Target, a DUF3291 domain-containing protein from Novosphingobium: MATVSLTRLKLRRFWHLPAFLRHANASAEQLKNTPGFTGGYLAFNWKWTFWTVSCWQSREAMRAYRGSGAHAAAMKRLPGWCDEAAIATVEVEDLALPSPDEATRLMKAHGRLTRVDKPSRAQQTQECWPDGRVPRIGKRIVAG

Starting nanobody: EVQLVESGGGLVQAGGSLRLSCVASGITYSIFFRAWYRQPPGNERDWVATILNDATKYADSVKGRFTVSRDNAKNTLYLQMNSLEPEDTATYYCWDAVYDIWGQGTLVTVSS

In silico complex, binder last:
Amino acid sequence: MATVSLTRLKLRRFWHLPAFLRHANASAEQLKNTPGFTGGYLAFNWKWTFWTVSCWQSREAMRAYRGSGAHAAAMKRLPGWCDEAAIATVEVEDLALPSPDEATRLMKAHGRLTRVDKPSRAQQTQECWPDGRVPRIGKRIVAG
Amino acid sequence: EVQLVESGGGLVQAGGSLRLSCVASGITYSIFFRAWYRQPPGNERDWVATILNDATKYADSVKGRFTVSRDNAKNTLYLQMNSLEPEDTATYYCWDAVYDIWGQGTLVTVSS
Repeated sequence: MATVSLTRLKLRRFWHLPAFLRHANASAEQLKNTPGFTGGYLAFNWKWTFWTVSCWQSREAMRAYRGSGAHAAAMKRLPGWCDEAAIATVEVEDLALPSPDEATRLMKAHGRLTRVDKPSRAQQTQECWPDGRVPRIGKRIVAG
Repeated sequence: EVQLVESGGGLVQAGGSLRLSCVASGITYSIFFRAWYRQPPGNERDWVATILNDATKYADSVKGRFTVSRDNAKNTLYLQMNSLEPEDTATYYCWDAVYDIWGQGTLVTVSS
């Protein structure tokens, strides 16, 4: 069984962009070099909403990535940067990287909101993901 | 250390064209988020255009005349400036949002 990991984050203020982007870039570089990572992409829009989609040979490989390095450091900062945050982890039959539409459907079906310090109304009412979709603007992350 | 270097500025007649380059050194980007700003003589720095991967936005004053593009292999942002006017005279600066850094600027002078 392969594992798909999905993260949706929305920044609360535009001035968090430099710090957020530095951590996101460092996390992406860590991801490329993590054993068991098979491919992914970052997607974003002009509303400062960022999605990460990653595919893994196993859930164990994905957990090791999340719990270490630049990604673990960024996770500590996220509640201060974001007013919306959601994650999903889904077991799938094959390693095919989900399309934006498929990733959107997986988040709507399996996602859960995570804690942020100053949640938006949509986060408070759990409405931010049913209407959200993965943007078409993004970049593939290729396993190293 | 990450550095941005602008180039391609110079003197050009009104109605002419110029292409600016902004090259980043020493990094691999997963997110390409850069912008062009300009500072006319004696004035504040004004936003010109932004690129976020493949999506672009332009200030109203340059729409239809200026185009941003990028070359991923060279880690370079371009600003193609057409139908230049004397009001476009400024020092043009490149900003990278990921590292919150600016280049040194390149001067564009548009004569009548």

The site combines a helical stretch of the target, Leu17 to Lys32, with strand and loop residues including Phe44, Trp46 and Lys139. Numbering is sequential along each chain, without an antibody scheme. All structures and binding effects here are computed, not measured. Each step alters the incumbent, the best design so far.

## Step 1

Binder Ser30, which hydrogen-bonds to target Asn25 and Glu29, becomes Asp. Asn53, against target Phe44, becomes Trp, and Lys57, against Trp46, becomes Arg. Is predicted binding increased, decreased or unchanged?

Increased, and all three carry forward. Trp53 spans target Leu42, Phe44, Gly138 and Lys139. Asp30 forms a salt bridge with Lys32 but sits near the like-charged Glu29, while Arg57 keeps the Trp46 contact. The broader packing may help, though no substitution is isolated.

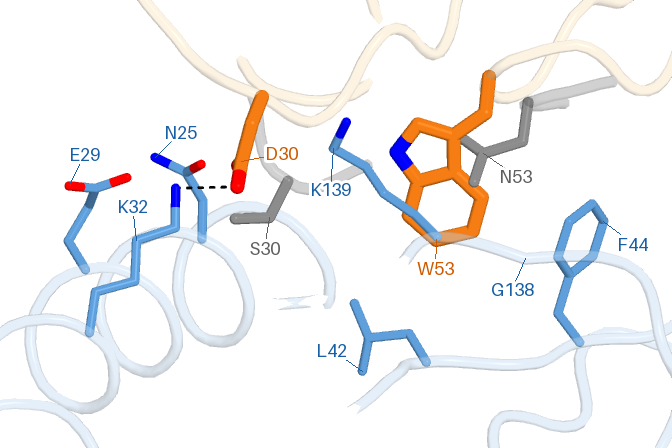
Ser30 to Asp and Asn53 to Trp near target Glu29, Lys32 and Phe44, with old side chains gray, new ones orange and target residues blue. Dashes in these pictures mark polar contacts in a single prediction; a bond that most other predictions lack is treated as absent in the text.

## Step 2

Binder Ala97 grazes target Pro18 and Leu21. How does Ala97 to Tyr affect the modelled bound state?

It is greatly destabilised, with no reliable pose. The ring probably needs more room than this helix allows.

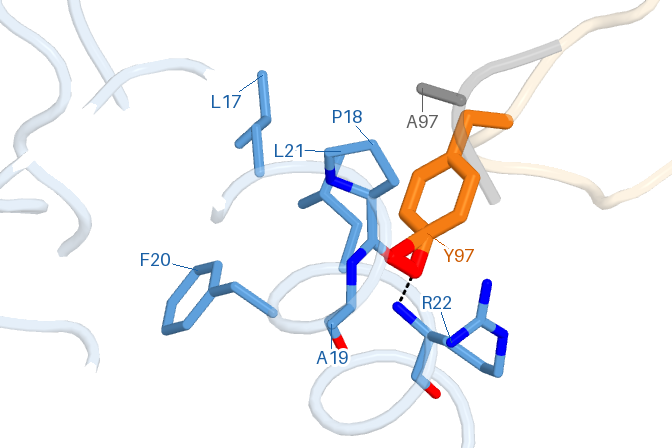
Ala97 to Tyr beside target Pro18 and Leu21.

## Step 3

Binder Trp53 covers target Leu42, Phe44, Gly138 and Lys139. Is Trp53 to Asp a predicted gain, loss or wash?

A large loss, leaving the placement uncertain. Despite the nearby lysine, a small carboxylate presumably cannot replace the ring's broad packing.

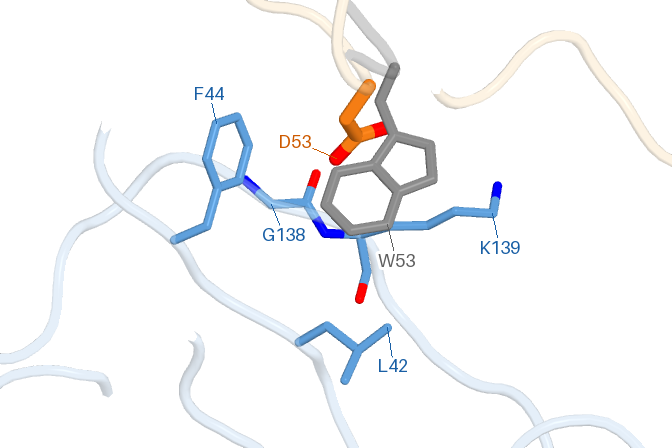
Trp53 to Asp, laid onto the earlier pose, with target Leu42, Phe44 and Lys139.

## Step 4

Binder Tyr29 only brushes target Asn25. Does Tyr29 to Ser improve predicted affinity?

Yes, and this becomes the incumbent. Ser29 hydrogen-bonds to Asn25, plausibly a better use of the position than a mostly idle ring, although binder Leu52 loses contact with target Trp46.

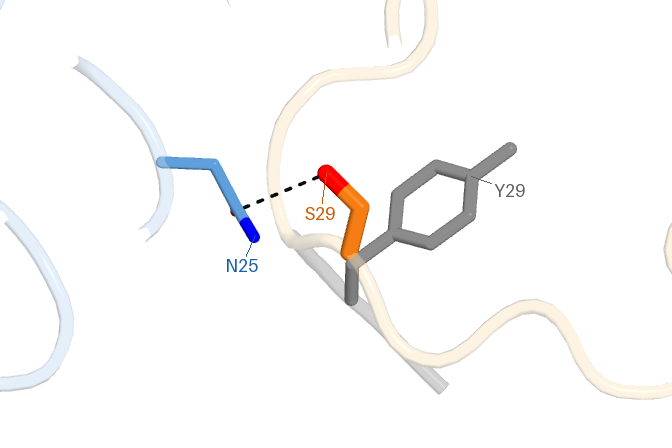
Tyr29 to Ser beside target Asn25.

## Step 5

Binder Asp30, paired with target Lys32, becomes Glu. Leu52, against Phe44, becomes Arg, and Trp53, spanning Leu42 to Lys139, becomes Phe. Does predicted binding rise, fall or hold?

It falls steeply, and no dependable pose emerges. A charge against Phe44 or a smaller ring at 53 could be responsible, but the three effects cannot be separated.

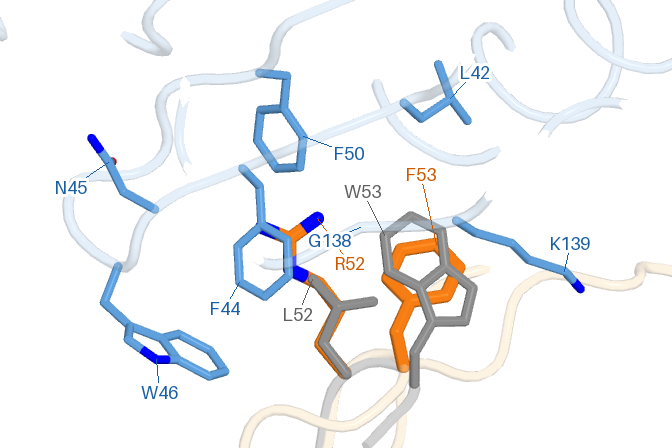
Leu52 to Arg and Trp53 to Phe, laid onto the earlier pose, near target Phe44 and Trp46.

## Step 6

Binder Leu52 and Trp53 both touch target Phe44, while Val98 rests on Leu21 and Arg22. What do Leu52 to Phe, Trp53 to Asn and Val98 to Thr do to the modelled complex?

They destabilise it severely, leaving no trustworthy pose. Losing the tryptophan is a likely contributor, though it is not tested alone here.

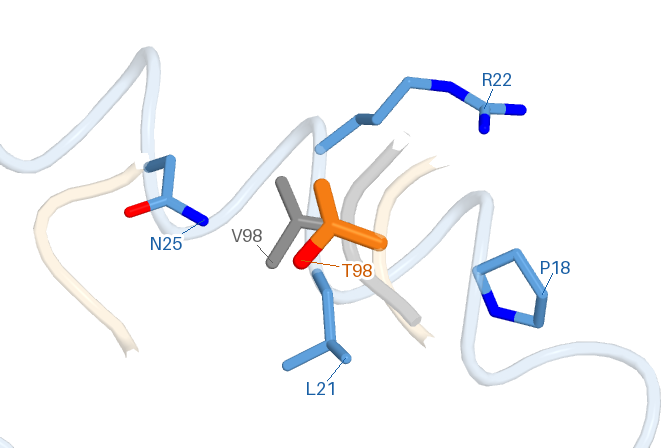
Val98 to Thr near target Leu21 and Arg22.

## Step 7

Binder Leu52 lies against target Phe44. Gain, loss or wash in the prediction for Leu52 to Glu?

A heavy loss, with the binder's position unresolved. Burying a carboxylate against an aromatic ring probably costs hydration with little in return.

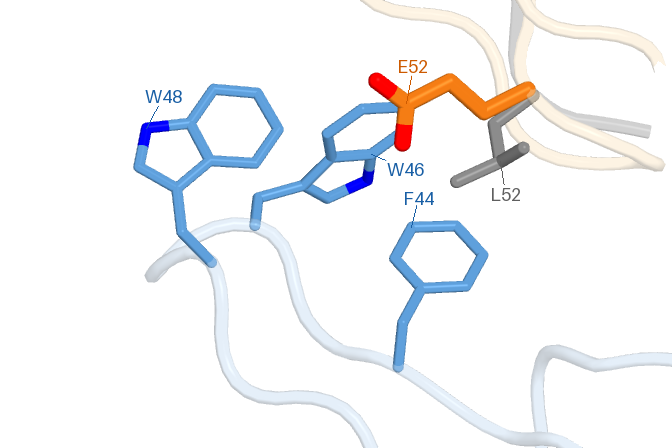
Leu52 to Glu, laid onto the earlier pose, with target Phe44, Trp46 and Trp48.

## Step 8

Binder Thr50 contacts target Trp46. Would Thr50 to Asp improve expected affinity?

No, it drops sharply, and the pose is unreliable. Aspartate lacks threonine's methyl group and brings a charge that likely suits the indole ring poorly.

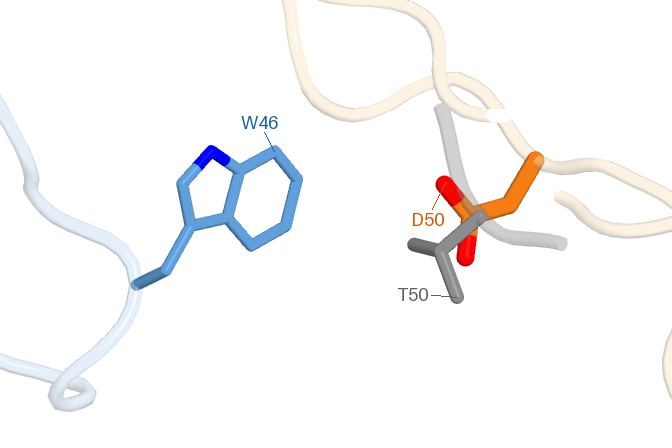
Thr50 to Asp beside target Trp46.

## Step 9

Binder Ser29, hydrogen-bonded to target Asn25, becomes Thr. Ile31, against Leu21, Ala24 and Asn25, becomes Leu, and Ala97, skimming Pro18 and Leu21, becomes Ser. Is computed binding increased, decreased or unchanged?

About unchanged, so the incumbent stays. Thr29 trades the hydrogen bond for packing, Leu31 keeps Leu21 and bonds to Asn25 through its backbone, and Ser97 remains peripheral. Binder Phe33 gains target Phe44, Trp46 and Phe50. These modest changes may be individually tolerated or may offset one another.

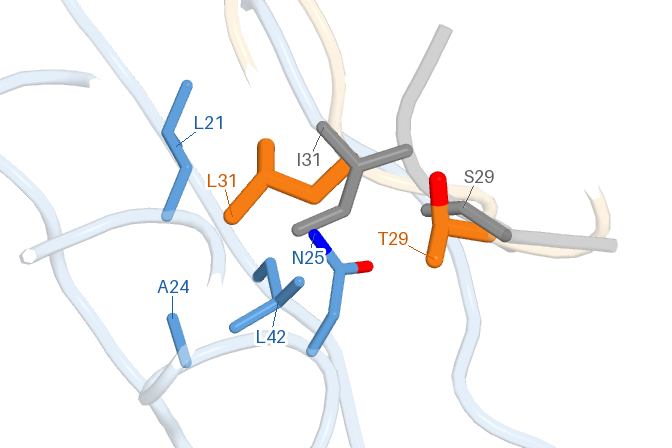
Ile31 to Leu and Ser29 to Thr near target Leu21, Ala24 and Asn25.

## Step 10

Binder Arg57 rests on target Trp46. How would you characterise the effect of Arg57 to Met on the predicted bound state?

It is destabilised. Met57 still touches Trp46, so the contacts alone do not explain this. A lost attraction between positive charge and aromatic ring is one possibility.

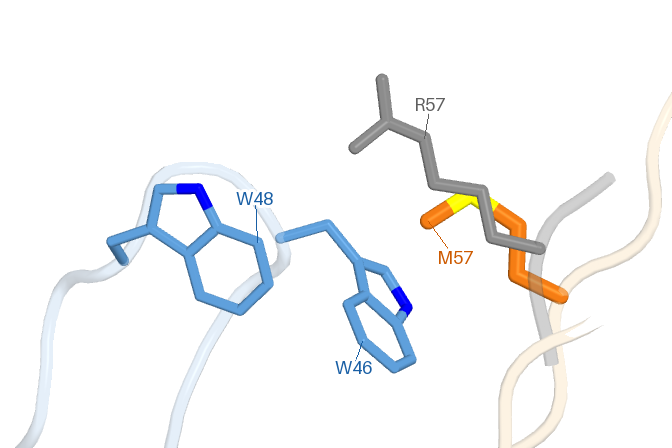
Arg57 to Met near target Trp46 and Trp48.

## Step 11

At target Trp46, binder Thr56 makes glancing contact and Arg57 packs; both become Phe. Ala97, at the edge of Pro18 and Leu21, becomes Leu. Predicted gain, loss or wash?

A large loss, without a credible pose. Crowding at 97 would echo step 2, but either phenylalanine could also be to blame.

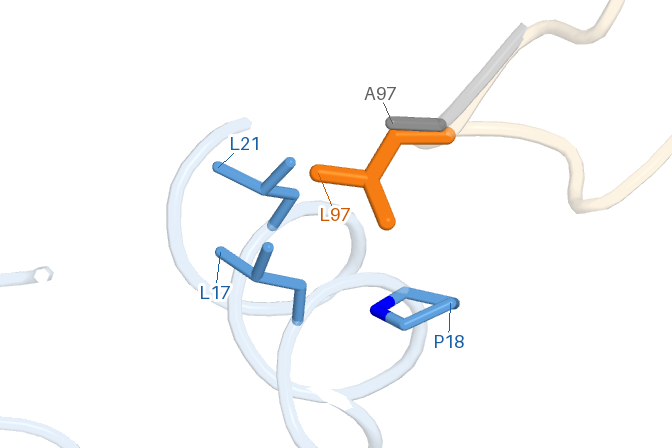
Ala97 to Leu, laid onto the earlier pose, beside target Leu17, Pro18 and Leu21.

## Step 12

Binder Arg57 lies against target Trp46. Could you say whether Arg57 to Leu improves modelled affinity?

No, it drops greatly. Leu57 retains Trp46, but binder Trp53 loses target Phe44. Together with methionine, this suggests that hydrophobic contact alone is not enough at 57.

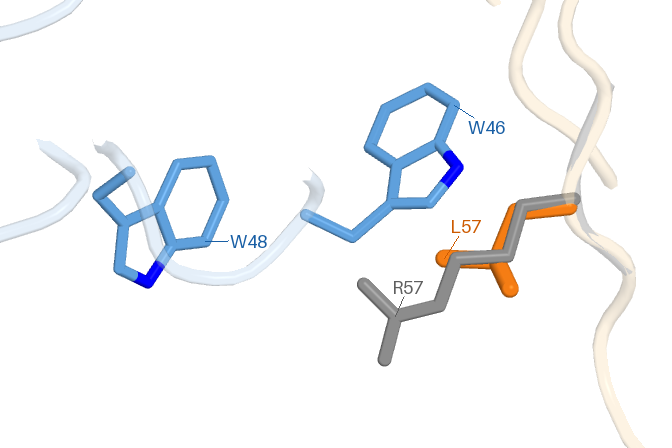
Arg57 to Leu near target Trp46 and Trp48.

## Step 13

Binder Trp53 packs across target Leu42, Phe44, Gly138 and Lys139. With Trp53 to Glu, is predicted binding stronger, weaker or the same?

Much weaker, with no convincing pose. The extra reach over aspartate apparently does nothing to replace the aromatic surface.

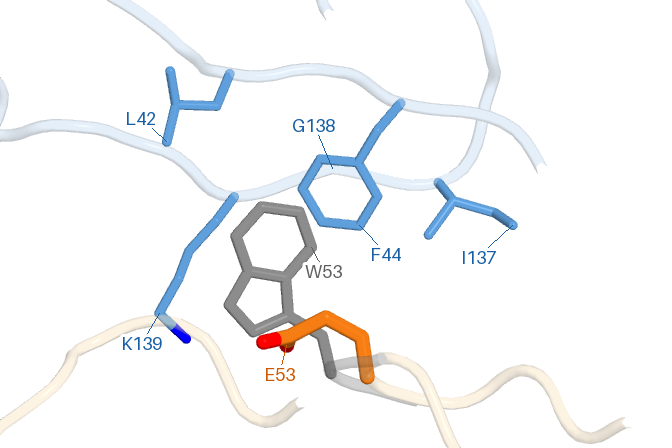
Trp53 to Glu near target Leu42, Phe44 and Lys139.

## Step 14

Binder Ser29, bonded to target Asn25, becomes Trp. Leu52, on Phe44, becomes Phe, and Val98, on Leu21 and Arg22, becomes Thr. What happens to the modelled bound state?

It is destabilised, despite new contacts. Trp29 packs against target Arg22 and Asn25, Phe52 adds Phe50, and Thr98 gains a backbone hydrogen bond to Arg22. However, binder Ile31 loses Leu21 and Asp30 loses its backbone bond to Asn25. The added bulk may shift CDR1, though no single cause is established.

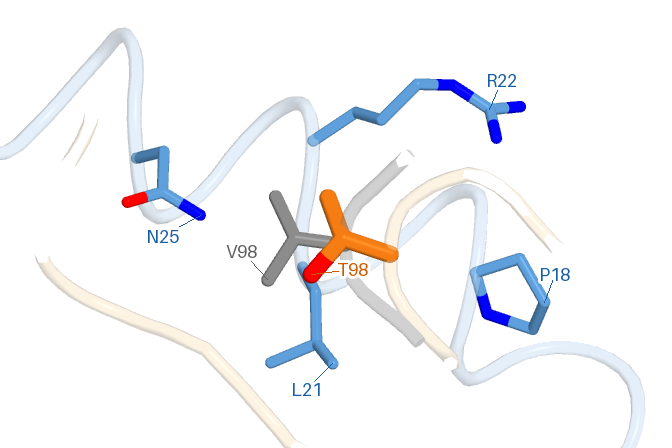
Val98 to Thr with target Leu21, Arg22 and Asn25.

## Step 15

Binder Asp30 forms a salt bridge with target Lys32, sits near Glu29, and makes backbone hydrogen bonds to Asn25 and Lys139. Is Asp30 to Ile a computed gain, loss or wash?

A large gain, giving a new incumbent. Ile30 keeps the Asn25 bond and packs against Ala28, Glu29 and Lys32. Binder Ile31 gains Leu42, Phe44 and a backbone bond to Asn25, while Ser29 loses its own bond there. Nonpolar packing and relief from Glu29's repulsion probably outweigh the salt bridge.

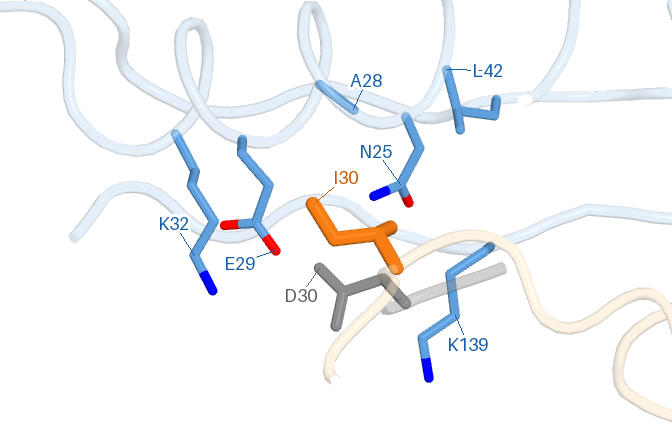
Asp30 to Ile near target Ala28, Glu29 and Lys32.

## Step 16

Binder Trp53 now touches target Leu42, Phe44, Ile137, Gly138 and Lys139. Does Trp53 to Asn improve predicted affinity?

No, it falls sharply. Asn53 keeps Phe44 and hydrogen-bonds to the Gly138 backbone, but loses the other packing, and binder Ile31 loses Leu21 and Ala24. One hydrogen bond seems a poor exchange for the ring, which supports a role for Trp53 in step 1.

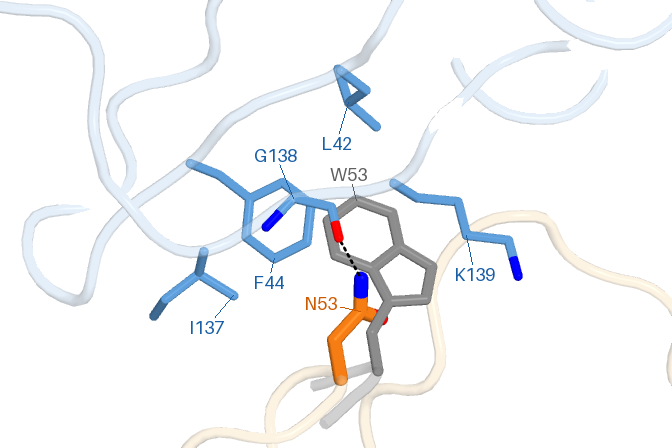
Trp53 to Asn near target Phe44 and Gly138.

## What the target favors

The best design comes from step 15 and carries Tyr29 to Ser, Ser30 to Ile, Asn53 to Trp and Lys57 to Arg. It has a confidently modelled interface and is predicted to bind far better than the start.

Its sequence is: EVQLVESGGGLVQAGGSLRLSCVASGITSIIFFRAWYRQPPGNERDWVATILWDATRYADSVKGRFTVSRDNAKNTLYLQMNSLEPEDTATYYCWDAVYDIWGQGTLVTVSS

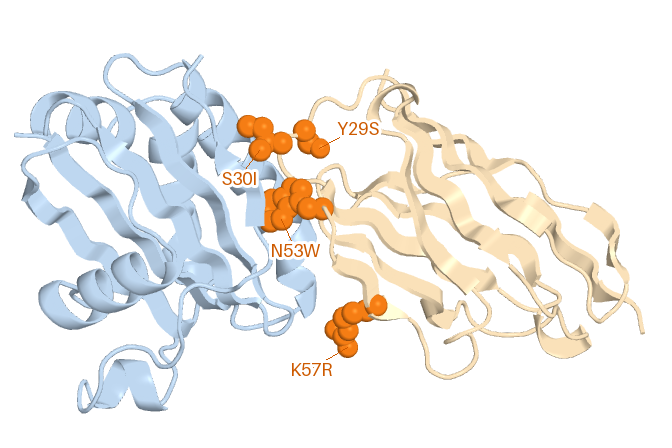
The whole final complex, with the target pale blue, the binder pale orange and side chains that differ from the start as orange spheres.

The predictions favor broad, mostly nonpolar packing. Along the target helix, they prefer isoleucine to aspartate at binder position 30 and serine to tyrosine at 29. Binder Ile31 bridges target Leu21 and Phe44, and the backbones of 30 and 31 bond to Asn25. Binder Phe33, Val98 and Asp100 also contact the helix, though none is varied alone.

Around target Phe44 and Trp46, the predictions favor tryptophan at binder position 53, a nonpolar residue such as leucine at 52, threonine over aspartate at 50, and arginine over methionine or leucine at 57. They disfavor acidic side chains at 50, 52 and 53, shrinking Trp53, and bulk at 97.